# Fitting a nanobody to a phage helix-turn-helix protein

## The target surface beneath the binder

The target is a helix-turn-helix DNA binding domain protein from Fromanvirus, a group of bacteriophages. The binder, a nanobody, covers a surface built from a strand near the target's start, a helix around Ser59 to Leu66, and a second helix from about Glu150 to Asp159. At its centre lie greasy side chains: the target's Val63, Leu66, Phe154 and Leu158. Around them sit charged ones, including the target's Glu150, Glu155, Lys157 and Asp159.

In the starting design, all three binding loops (CDR1, CDR2 and CDR3) reach this surface, helped by framework residues. The binder's Lys50 and Arg57 pair with the target's Glu150, and the binder's Arg45 pairs with the target's Glu155 and Asp159.

Every structure and outcome below is computed; nothing has been measured. Numbering runs sequentially along each chain, not by an antibody scheme. Each step tests one or more replacements on the parent, meaning the best design so far.

Target sequence: MKVEKDVYGGWTIEMVWGDDLQGGPVTLTVRPTDPDNPPRGGISQTVLREINFTEAASSVRTVSSLYEGWEETLRSLSESSRLTDDYLTVLSAVYSDFTSKGGKKPLEHLQEITGKSNAAVKSHLWQATRRGLLARSPGRRSGSLTAKGEGILFELKLDK

Starting design, the first parent: QVQLVESGGGLVQAGGSLRLSCAASRRTSDDVTFAWFRQAPGKEREFVAKIYWDIGRTTYGDSVKGRFTISRDNAEYLVYLQMDSLKPEDTAVYYCAAIVLIREYGSKYLENYWGQGTQVTVSS

Folding the sequences together gives this model.
């Protein structure tokens, strides 16, 4: 997840989080807002003091809060034998929330909630990816919803 | 408690443009996500776009990506939907919606709001 903010003196601050949204950013970039007209004197201590890591981290966690609180909904949707987009989206949201908080055994977590086998949960996460609901990092046990998945999740939250 | 009011709907020719506005009756927390949805007669409600207020991150539904732009005016506390290259298929009632994260003394929860909707009609 990335946050950009214009700050004092014509600078843009870019902060990038890795998969662990509970910690601070892993990359910080300070660049001129207008690359053709960089502020005179370059980056100063005044510019650096305008960076509010606590506020940025809170904002990132606030954005991620839409992924919280889906466990009961997932349990309910799991009672059907149908692989609906709603089910796959909520499954993927619970997966993403658990891993973003440093959860160690995400498939076991999903099995406990859904009552489904390890193979079924793996297959369902793959189906979510295939339907364009979940985006996964290669080689990682983490992921985030796509724009399509986030739209479905947001609508489900609005209707709760 | 909070009311969302859409404006800017109307009749427009195919290929034209229209800008919708969404106003909140009062400023909420900056921990708010605003979205636009639409519903044509006889169809299911469809996600159009959303914006995370604090960080300005936007996402779009596939059918409108590249043609519609959601934006915000922080000073006026307004959300806009700029709709360009309109097609007859864009004819619908457009709804503003918001989800507000409330943080109070060891608790957090979400409040959900829907607007009343504004009609957009795109003629051939």

## CDR1 and CDR3 beside Phe154 and Leu158

Step 1. Characterise the effect of Thr33 to Ile, in CDR1, on binding to the target.

Prediction: binding is essentially unaltered, so the parent stays as it is. Thr33 lies against the target's Phe154. Ile33 keeps that contact and adds the target's Thr62. Elsewhere, the binder's Asp31 and Arg103 lose their contacts with Thr62, and its Asp54 loses a hydrogen bond to the target's Ser59. The extra greasy contact may simply be offset by these losses.

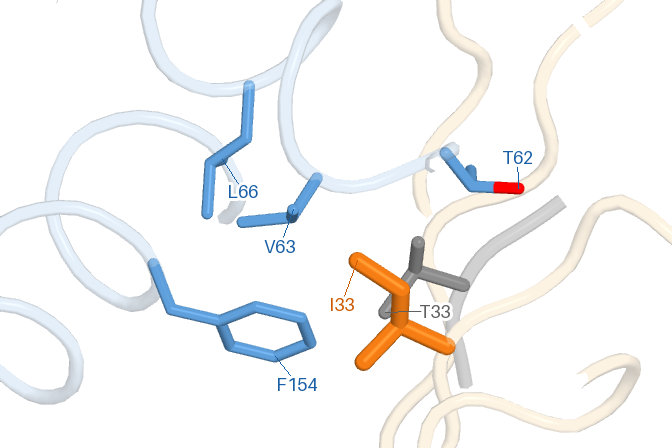
Close-up of Thr33 to Ile, old side chain gray and new one orange, with the target's Thr62, Val63, Leu66 and Phe154 in blue. In every panel, a dashed line is a polar contact in that particular model; the discussion ignores those that don't recur across predictions.

Step 2. How does the variant carrying Ala97 to Gly and Ala98 to Val, both in CDR3, compare with the parent in its affinity for the target?

Prediction: it falls short of the parent, which is kept. Ala97 rests on the target's Leu158, while Ala98 only grazes it. The model gives no reliable placement for the variant, so its new contacts cannot be read. Glycine has no side chain to offer Leu158, which may contribute, but the two replacements came together and neither can be singled out.

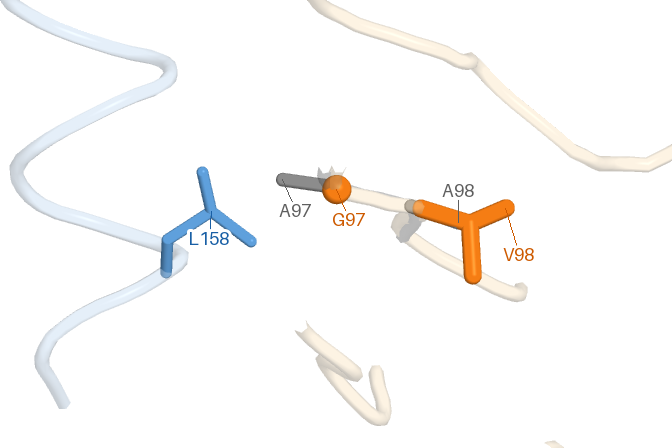
Close-up of Ala97 to Gly and Ala98 to Val, with the variant laid onto the earlier design's pose and the target's Leu158 shown.

Step 3. True or false: Tyr113 to Trp, near the end of CDR3, would cost the binder some of its binding to the target.

Prediction: true, binding is lost, and the parent keeps Tyr113. This tyrosine makes only a light contact with the target's Leu158. Tryptophan is also aromatic but larger, so its bulk may be unwelcome here. That is a tentative reading, because the variant's position on the target is not modelled with confidence.

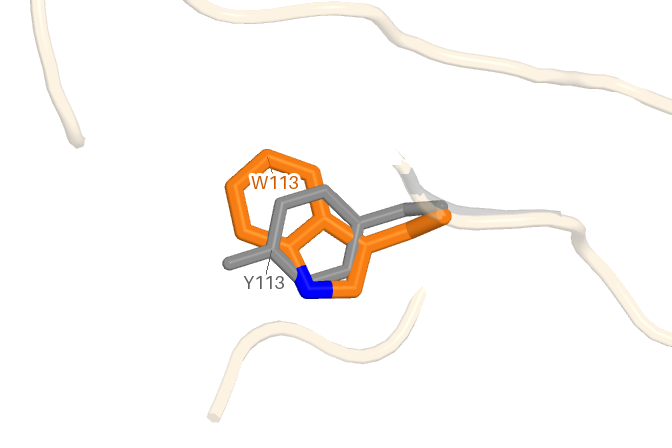
Close-up of Tyr113 to Trp, with the variant laid onto the earlier design's pose and no target residue near enough to be drawn.

Step 4. Briefly: Asp31 to Asn in CDR1 with Ala97 to Val in CDR3, and binding?

Prediction: impairs it, by a large margin; neither replacement is carried forward. In the parent, Asp31 touches the target's Thr62 and Ala97 touches the target's Leu158. Asparagine is close to aspartate in size but has no charge, and valine is bulkier than alanine. Either change could matter, but the pair is not separated and the variant's contacts remain uncertain.

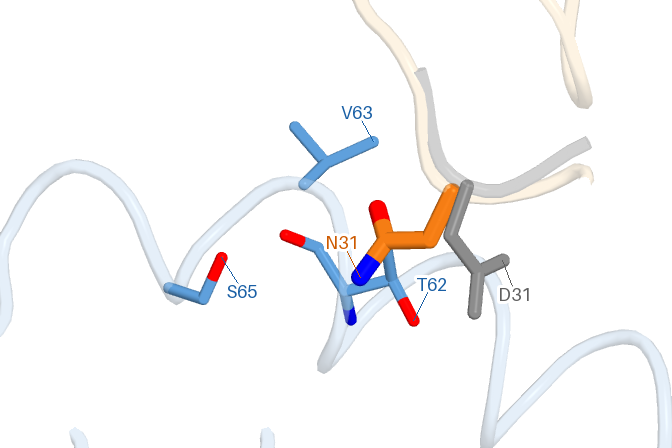
Close-up of Asp31 to Asn, with the variant laid onto the earlier design's pose and the target's Thr62, Val63 and Ser65 shown.

## CDR1 and CDR3 around Leu66 and Phe154

Step 5. Describe the change in predicted affinity resulting from Ala35 to Gly, in CDR1.

Prediction: affinity rises by a large margin, and Gly35 joins the parent. Ala35 packs against the target's Phe154, whereas Gly35 scarcely meets it. In exchange, the binder's Phe47 now reaches Phe154, and its Thr59 forms a hydrogen bond to the target's Glu150. A likely reason is that the smaller residue leaves room for its neighbours to fit better.

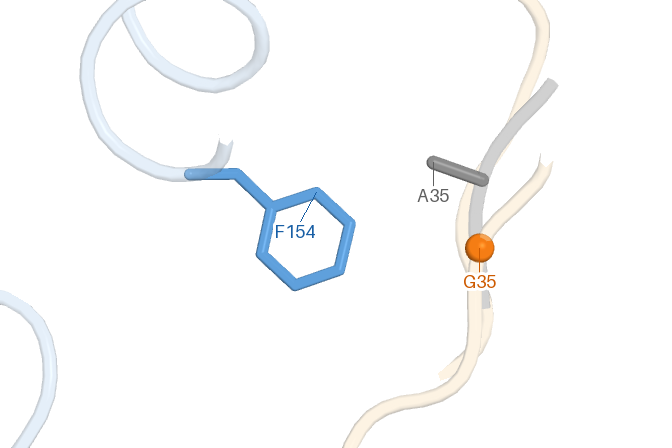
Close-up of Ala35 to Gly, with the target's Phe154 shown.

Step 6. Characterise the effect of Arg103 to Ser, in CDR3, on binding to the target.

Prediction: binding suffers, so Arg103 remains in the parent. The arginine sits near the target's Arg61, a pairing of like charges, and Ser103 has no lasting contact with the target. Removing a repulsion might have been expected to help, so the local contacts do not explain the loss. The one other recorded change is that the binder's Ile99 no longer meets the target's Leu66.

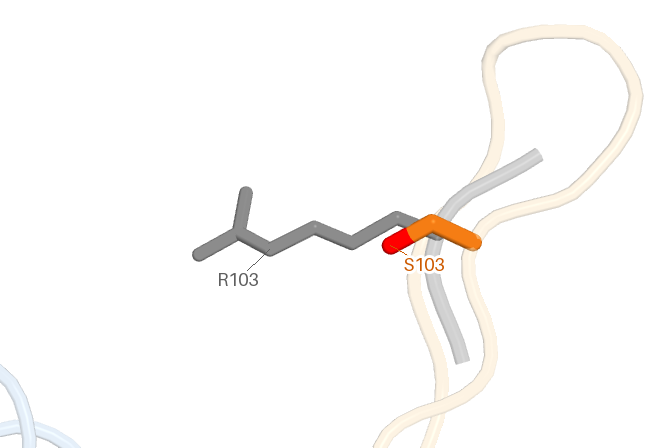
Close-up of Arg103 to Ser, with the old binder laid onto the new pose and no target residue near enough to be drawn.

Step 7. How does the variant with Thr33 to Tyr in CDR1 and Leu110 to Met in CDR3 compare with the parent in its affinity for the target?

Prediction: it matches the parent closely, and the parent is unchanged. Tyr33 touches the target's Leu66 as well as Phe154, and Met110 adds Leu66 to the contact Leu110 already had with the target's Lys157. The binder also shifts: its Arg27 and Asp30 reach the target's Met1, but its Tyr52 loses the target's Val63 and Leu66, and its Ile55 loses Ser59. Gains and losses seem to balance.

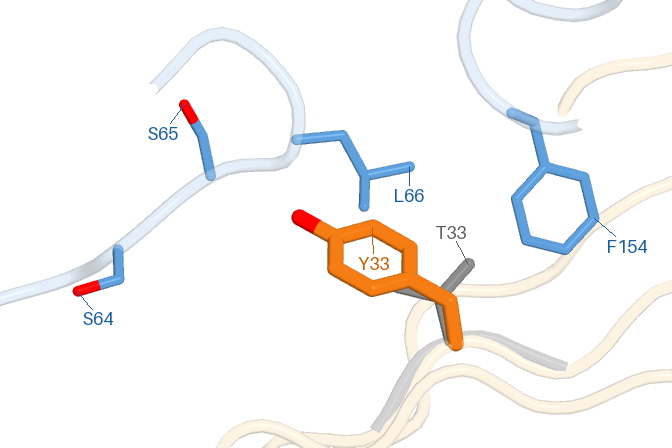
Close-up of Thr33 to Tyr, with the old binder laid onto the new pose and the target's Ser64, Ser65, Leu66 and Phe154 shown.

Step 8. True or false: Ile99 to Thr with Asn112 to Tyr, both in CDR3, would cost the binder some of its binding to the target.

Prediction: true, and the loss is large; the parent keeps both original residues. Ile99 touches the target's Leu66, Phe154, Lys157 and Leu158. The side chain of Asn112 hydrogen-bonds to the backbone of the target's Lys157 and Leu158. Threonine is more polar than isoleucine and may suit the greasy patch less well, but tyrosine changes the other site at the same time. No dependable pose is available to divide the blame.

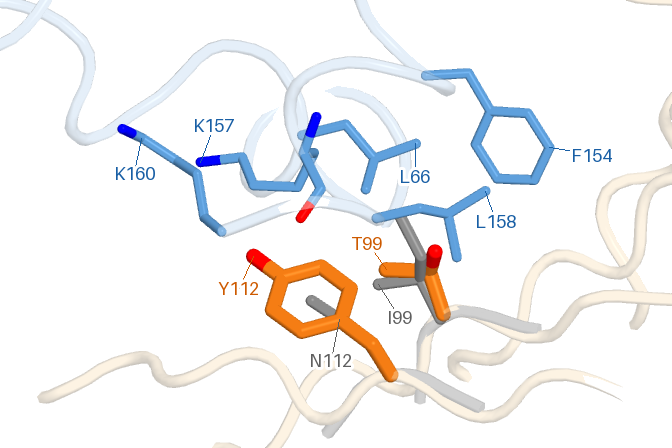
Close-up of Asn112 to Tyr and Ile99 to Thr, with the variant laid onto the earlier design's pose and the target's Leu66, Phe154, Lys157, Leu158 and Lys160 shown.

## CDR2 over the strand and the first helix

Step 9. Briefly: Ile55 to Val with Gly56 to Val, both in CDR2, and binding?

Prediction: improves it, and both valines enter the parent. Ile55 met the target's Val3 and Ser59; Val55 meets Met1, Ser59 and Val63. Gly56 had no lasting contact, while Val56 packs on the target's Lys2 and the two residues bond backbone to backbone. The binder's Asp54 also gains contact with the target's Lys5. A side chain at position 56 probably adds surface that glycine cannot, though the gain belongs to the pair.

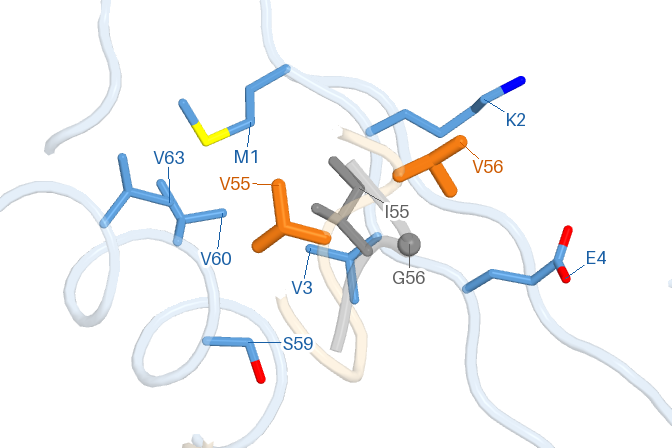
Close-up of Ile55 to Val and Gly56 to Val, with the old binder laid onto the new pose and the target's Met1, Lys2, Val3, Glu4, Ser59, Val60 and Val63 shown.

Step 10. Describe the change in predicted affinity resulting from Tyr52 to Trp in CDR2 with Ala97 to Leu in CDR3.

Prediction: affinity falls far below the parent's, and neither replacement is kept. Tyr52 packs on the target's Val63 and Leu66, and Ala97 on its Leu158. Both new side chains are larger, so crowding is a plausible cause at one site or both. The variant's own contacts are too uncertain to settle it.

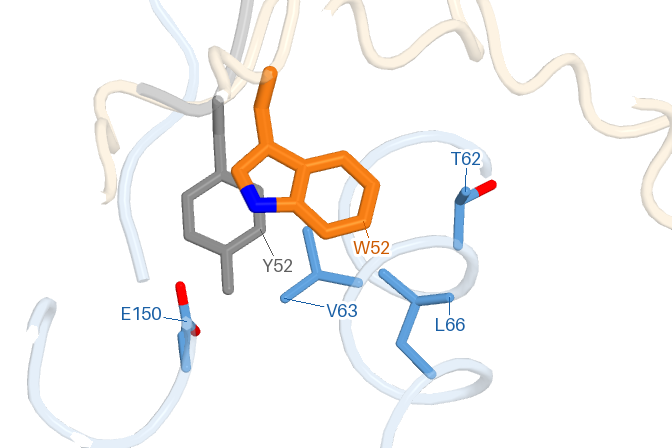
Close-up of Tyr52 to Trp, with the target's Thr62, Val63, Leu66 and Glu150 shown.

Step 11. Characterise the effect of Tyr52 to Thr, in CDR2, on binding to the target.

Prediction: binding suffers, and Tyr52 stays. Thr52 makes no lasting contact, so the packing on the target's Val63 and Leu66 disappears. The binder's Asp31 also loses a hydrogen bond to the target's Ser58, and its Asp54 loses its packing on Lys5. Threonine is probably too small to replace the aromatic ring.

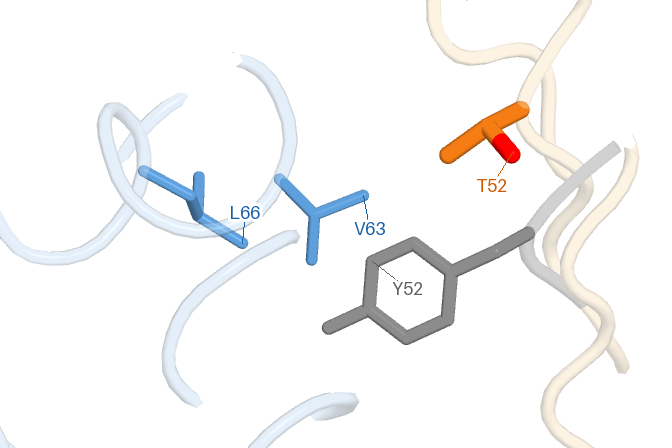
Close-up of Tyr52 to Thr, with the target's Val63 and Leu66 shown.

## Asn112 in CDR3 and position 55 in CDR2

Step 12. How does the Asn112 to Leu variant compare with the parent in its affinity for the target?

Prediction: it falls far short of the parent, which retains Asn112. This replacement stands alone, so the effect belongs to position 112. Leucine's side chain cannot form the hydrogen bonds that asparagine makes to the backbone of the target's Lys157 and Leu158, a likely reason for the loss. The variant's pose itself is unreliable.

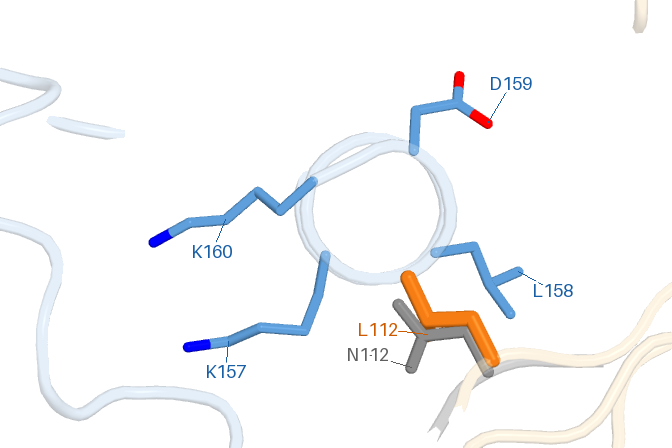
Close-up of Asn112 to Leu, with the variant laid onto the earlier design's pose and the target's Lys157, Leu158, Asp159 and Lys160 shown.

Step 13. True or false: Val55 to Thr, in CDR2, would cost the binder some of its binding to the target.

Prediction: true, binding is lost, and Val55 stays. Thr55 gives up the target's Met1, Ser59 and Val63 and merely brushes its Leu21. The binder's Asp31 trades its hydrogen bond with Ser58 for a salt bridge with the target's Lys2, and its Arg103 gains a bond to the backbone of Ser59, but its Asp54 loses Lys5. Threonine resembles valine in size, so its added polarity is the likelier problem.

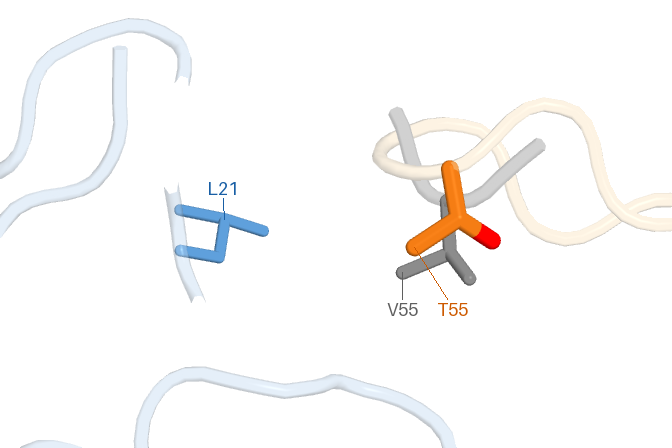
Close-up of Val55 to Thr, with the old binder laid onto the new pose and the target's Leu21 shown.

Step 14. Briefly: Val55 to Pro and binding?

Prediction: impairs it severely; the parent is unchanged. Pro55 holds no lasting contact, and the binder moves on the target. Its Tyr52 loses Val63 and Leu66, and its Asp31 loses Ser58. Proline's rigid ring restricts the backbone, which may disturb the loop.

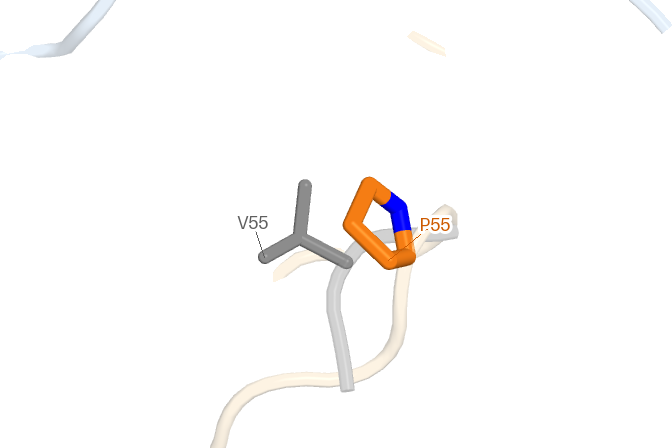
Close-up of Val55 to Pro, with the old binder laid onto the new pose and no target residue near enough to be drawn.

Step 15. Describe the change in predicted affinity resulting from Asn112 to Asp, in CDR3.

Prediction: affinity falls by a large margin, and Asn112 stays. Aspartate is nearly the same size but carries a negative charge where asparagine is neutral. Size alone therefore seems insufficient; the neutral, polar amide appears to matter. The new contacts cannot be read with confidence.

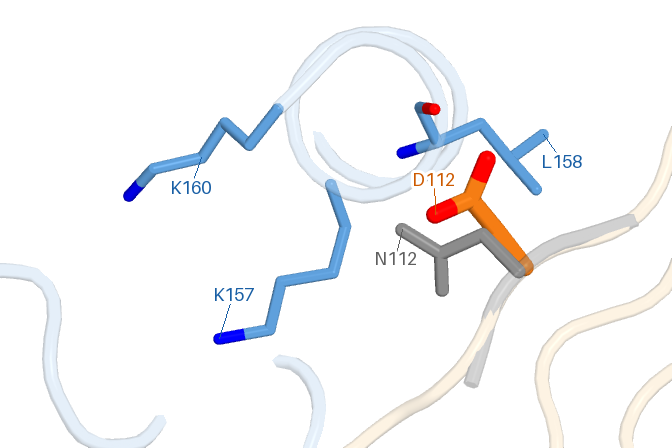
Close-up of Asn112 to Asp, with the target's Lys157, Leu158 and Lys160 shown.

## CDR1 and the outer part of CDR3

Step 16. Characterise the effect of Gly35 to Thr, in CDR1, on binding to the target.

Prediction: binding suffers badly, and Gly35 is retained. Gly35 lies close to the target's Phe154 with little direct contact. Threonine brings bulk to a site where glycine was already predicted to serve better than alanine, so lack of room is a reasonable inference, though the variant's pose is unclear.

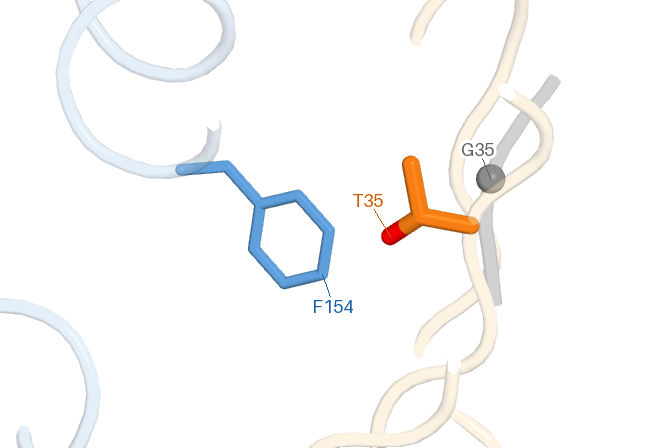
Close-up of Gly35 to Thr, with the target's Phe154 shown.

Step 17. How does the Lys108 to Arg variant, changed in CDR3, compare with the parent in its affinity for the target?

Prediction: it outperforms the parent, and Arg108 is carried forward. The contacts do not explain why. Lys108 forms a salt bridge with the target's Glu68, whereas Arg108 lies near the like-charged Arg61. The binder's Lys50 also loses its packing on Glu150, and its Leu101 loses Ser65.

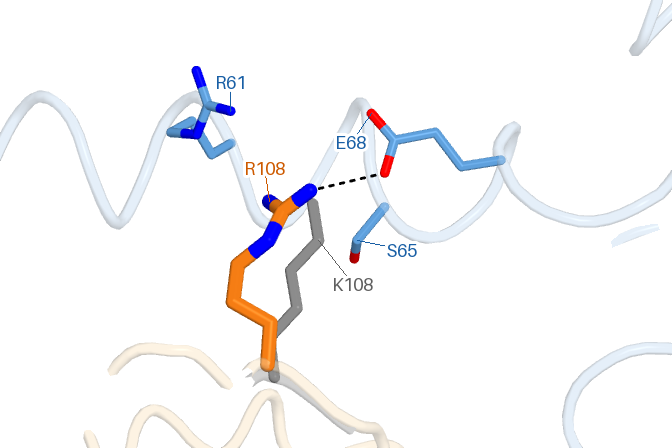
Close-up of Lys108 to Arg, with the target's Arg61, Ser65 and Glu68 shown.

Step 18. True or false: Val32 to Ala in CDR1 with Ser107 to Thr in CDR3 would cost the binder some of its binding to the target.

Prediction: true, binding is lost, and the parent stands. Val32 lightly touches the target's Thr62, a contact Ala32 does not keep. Position 107 has no lasting contact before or after. The smaller side chain at 32 may be part of the reason, but the replacements were not tested apart.

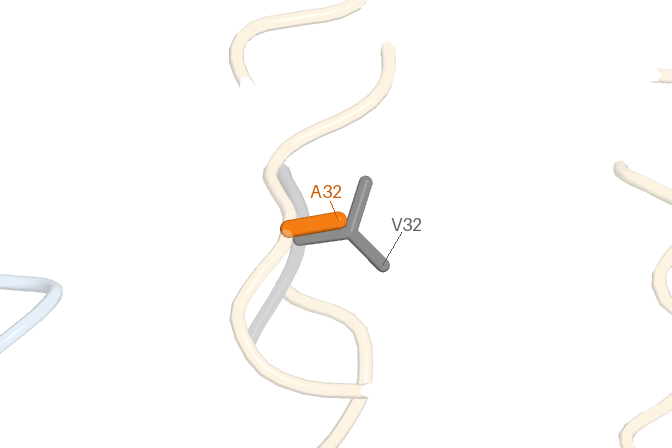
Close-up of Val32 to Ala, with no target residue near enough to be drawn.

## The best design

The best design carries Ala35 to Gly, Ile55 to Val, Gly56 to Val and Lys108 to Arg. It is predicted to bind far better than the starting design, with a confidently modelled interface.

Final design: QVQLVESGGGLVQAGGSLRLSCAASRRTSDDVTFGWFRQAPGKEREFVAKIYWDVVRTTYGDSVKGRFTISRDNAEYLVYLQMDSLKPEDTAVYYCAAIVLIREYGSRYLENYWGQGTQVTVSS

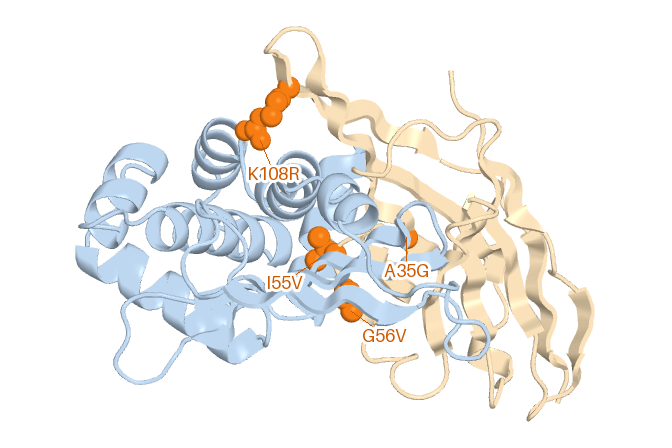
The whole final complex, target pale blue and binder pale orange, with the side chains that differ from the start as orange spheres.

## What this target wants from a binder

The predictions favor greasy and aromatic side chains over the target's Val63, Leu66, Phe154 and Leu158. Tyr52 serves well there: threonine alone is predicted to be worse, and tryptophan fared badly only in company with Leu97. Ile99 spans much of the same patch, though its one replacement was paired with another.

Position 112 calls for asparagine. Leucine and aspartate each cause a large predicted loss on their own, so neither greasiness nor negative charge substitutes for its neutral amide. Position 35 wants glycine, with bulk near Phe154 best avoided. Position 55 suits valine; polar threonine and rigid proline are both disfavored. Valine at 56 looks useful beside the target's Lys2, but its share of the gain is unproven.

Position 33 is more forgiving, since isoleucine, and tyrosine paired with Met110, leave predicted affinity about level. Alanine at 97 is the cautious choice: glycine, valine and leucine all appeared in losing pairs. Arg103 and Arg108 are favored without a clear contact-based reason. Finally, the binder's Lys50 and Arg57 face the target's Glu150, and its Arg45 faces Glu155 and Asp159. These positive charges suit their acidic partners and are sensible to keep, although no step tested them.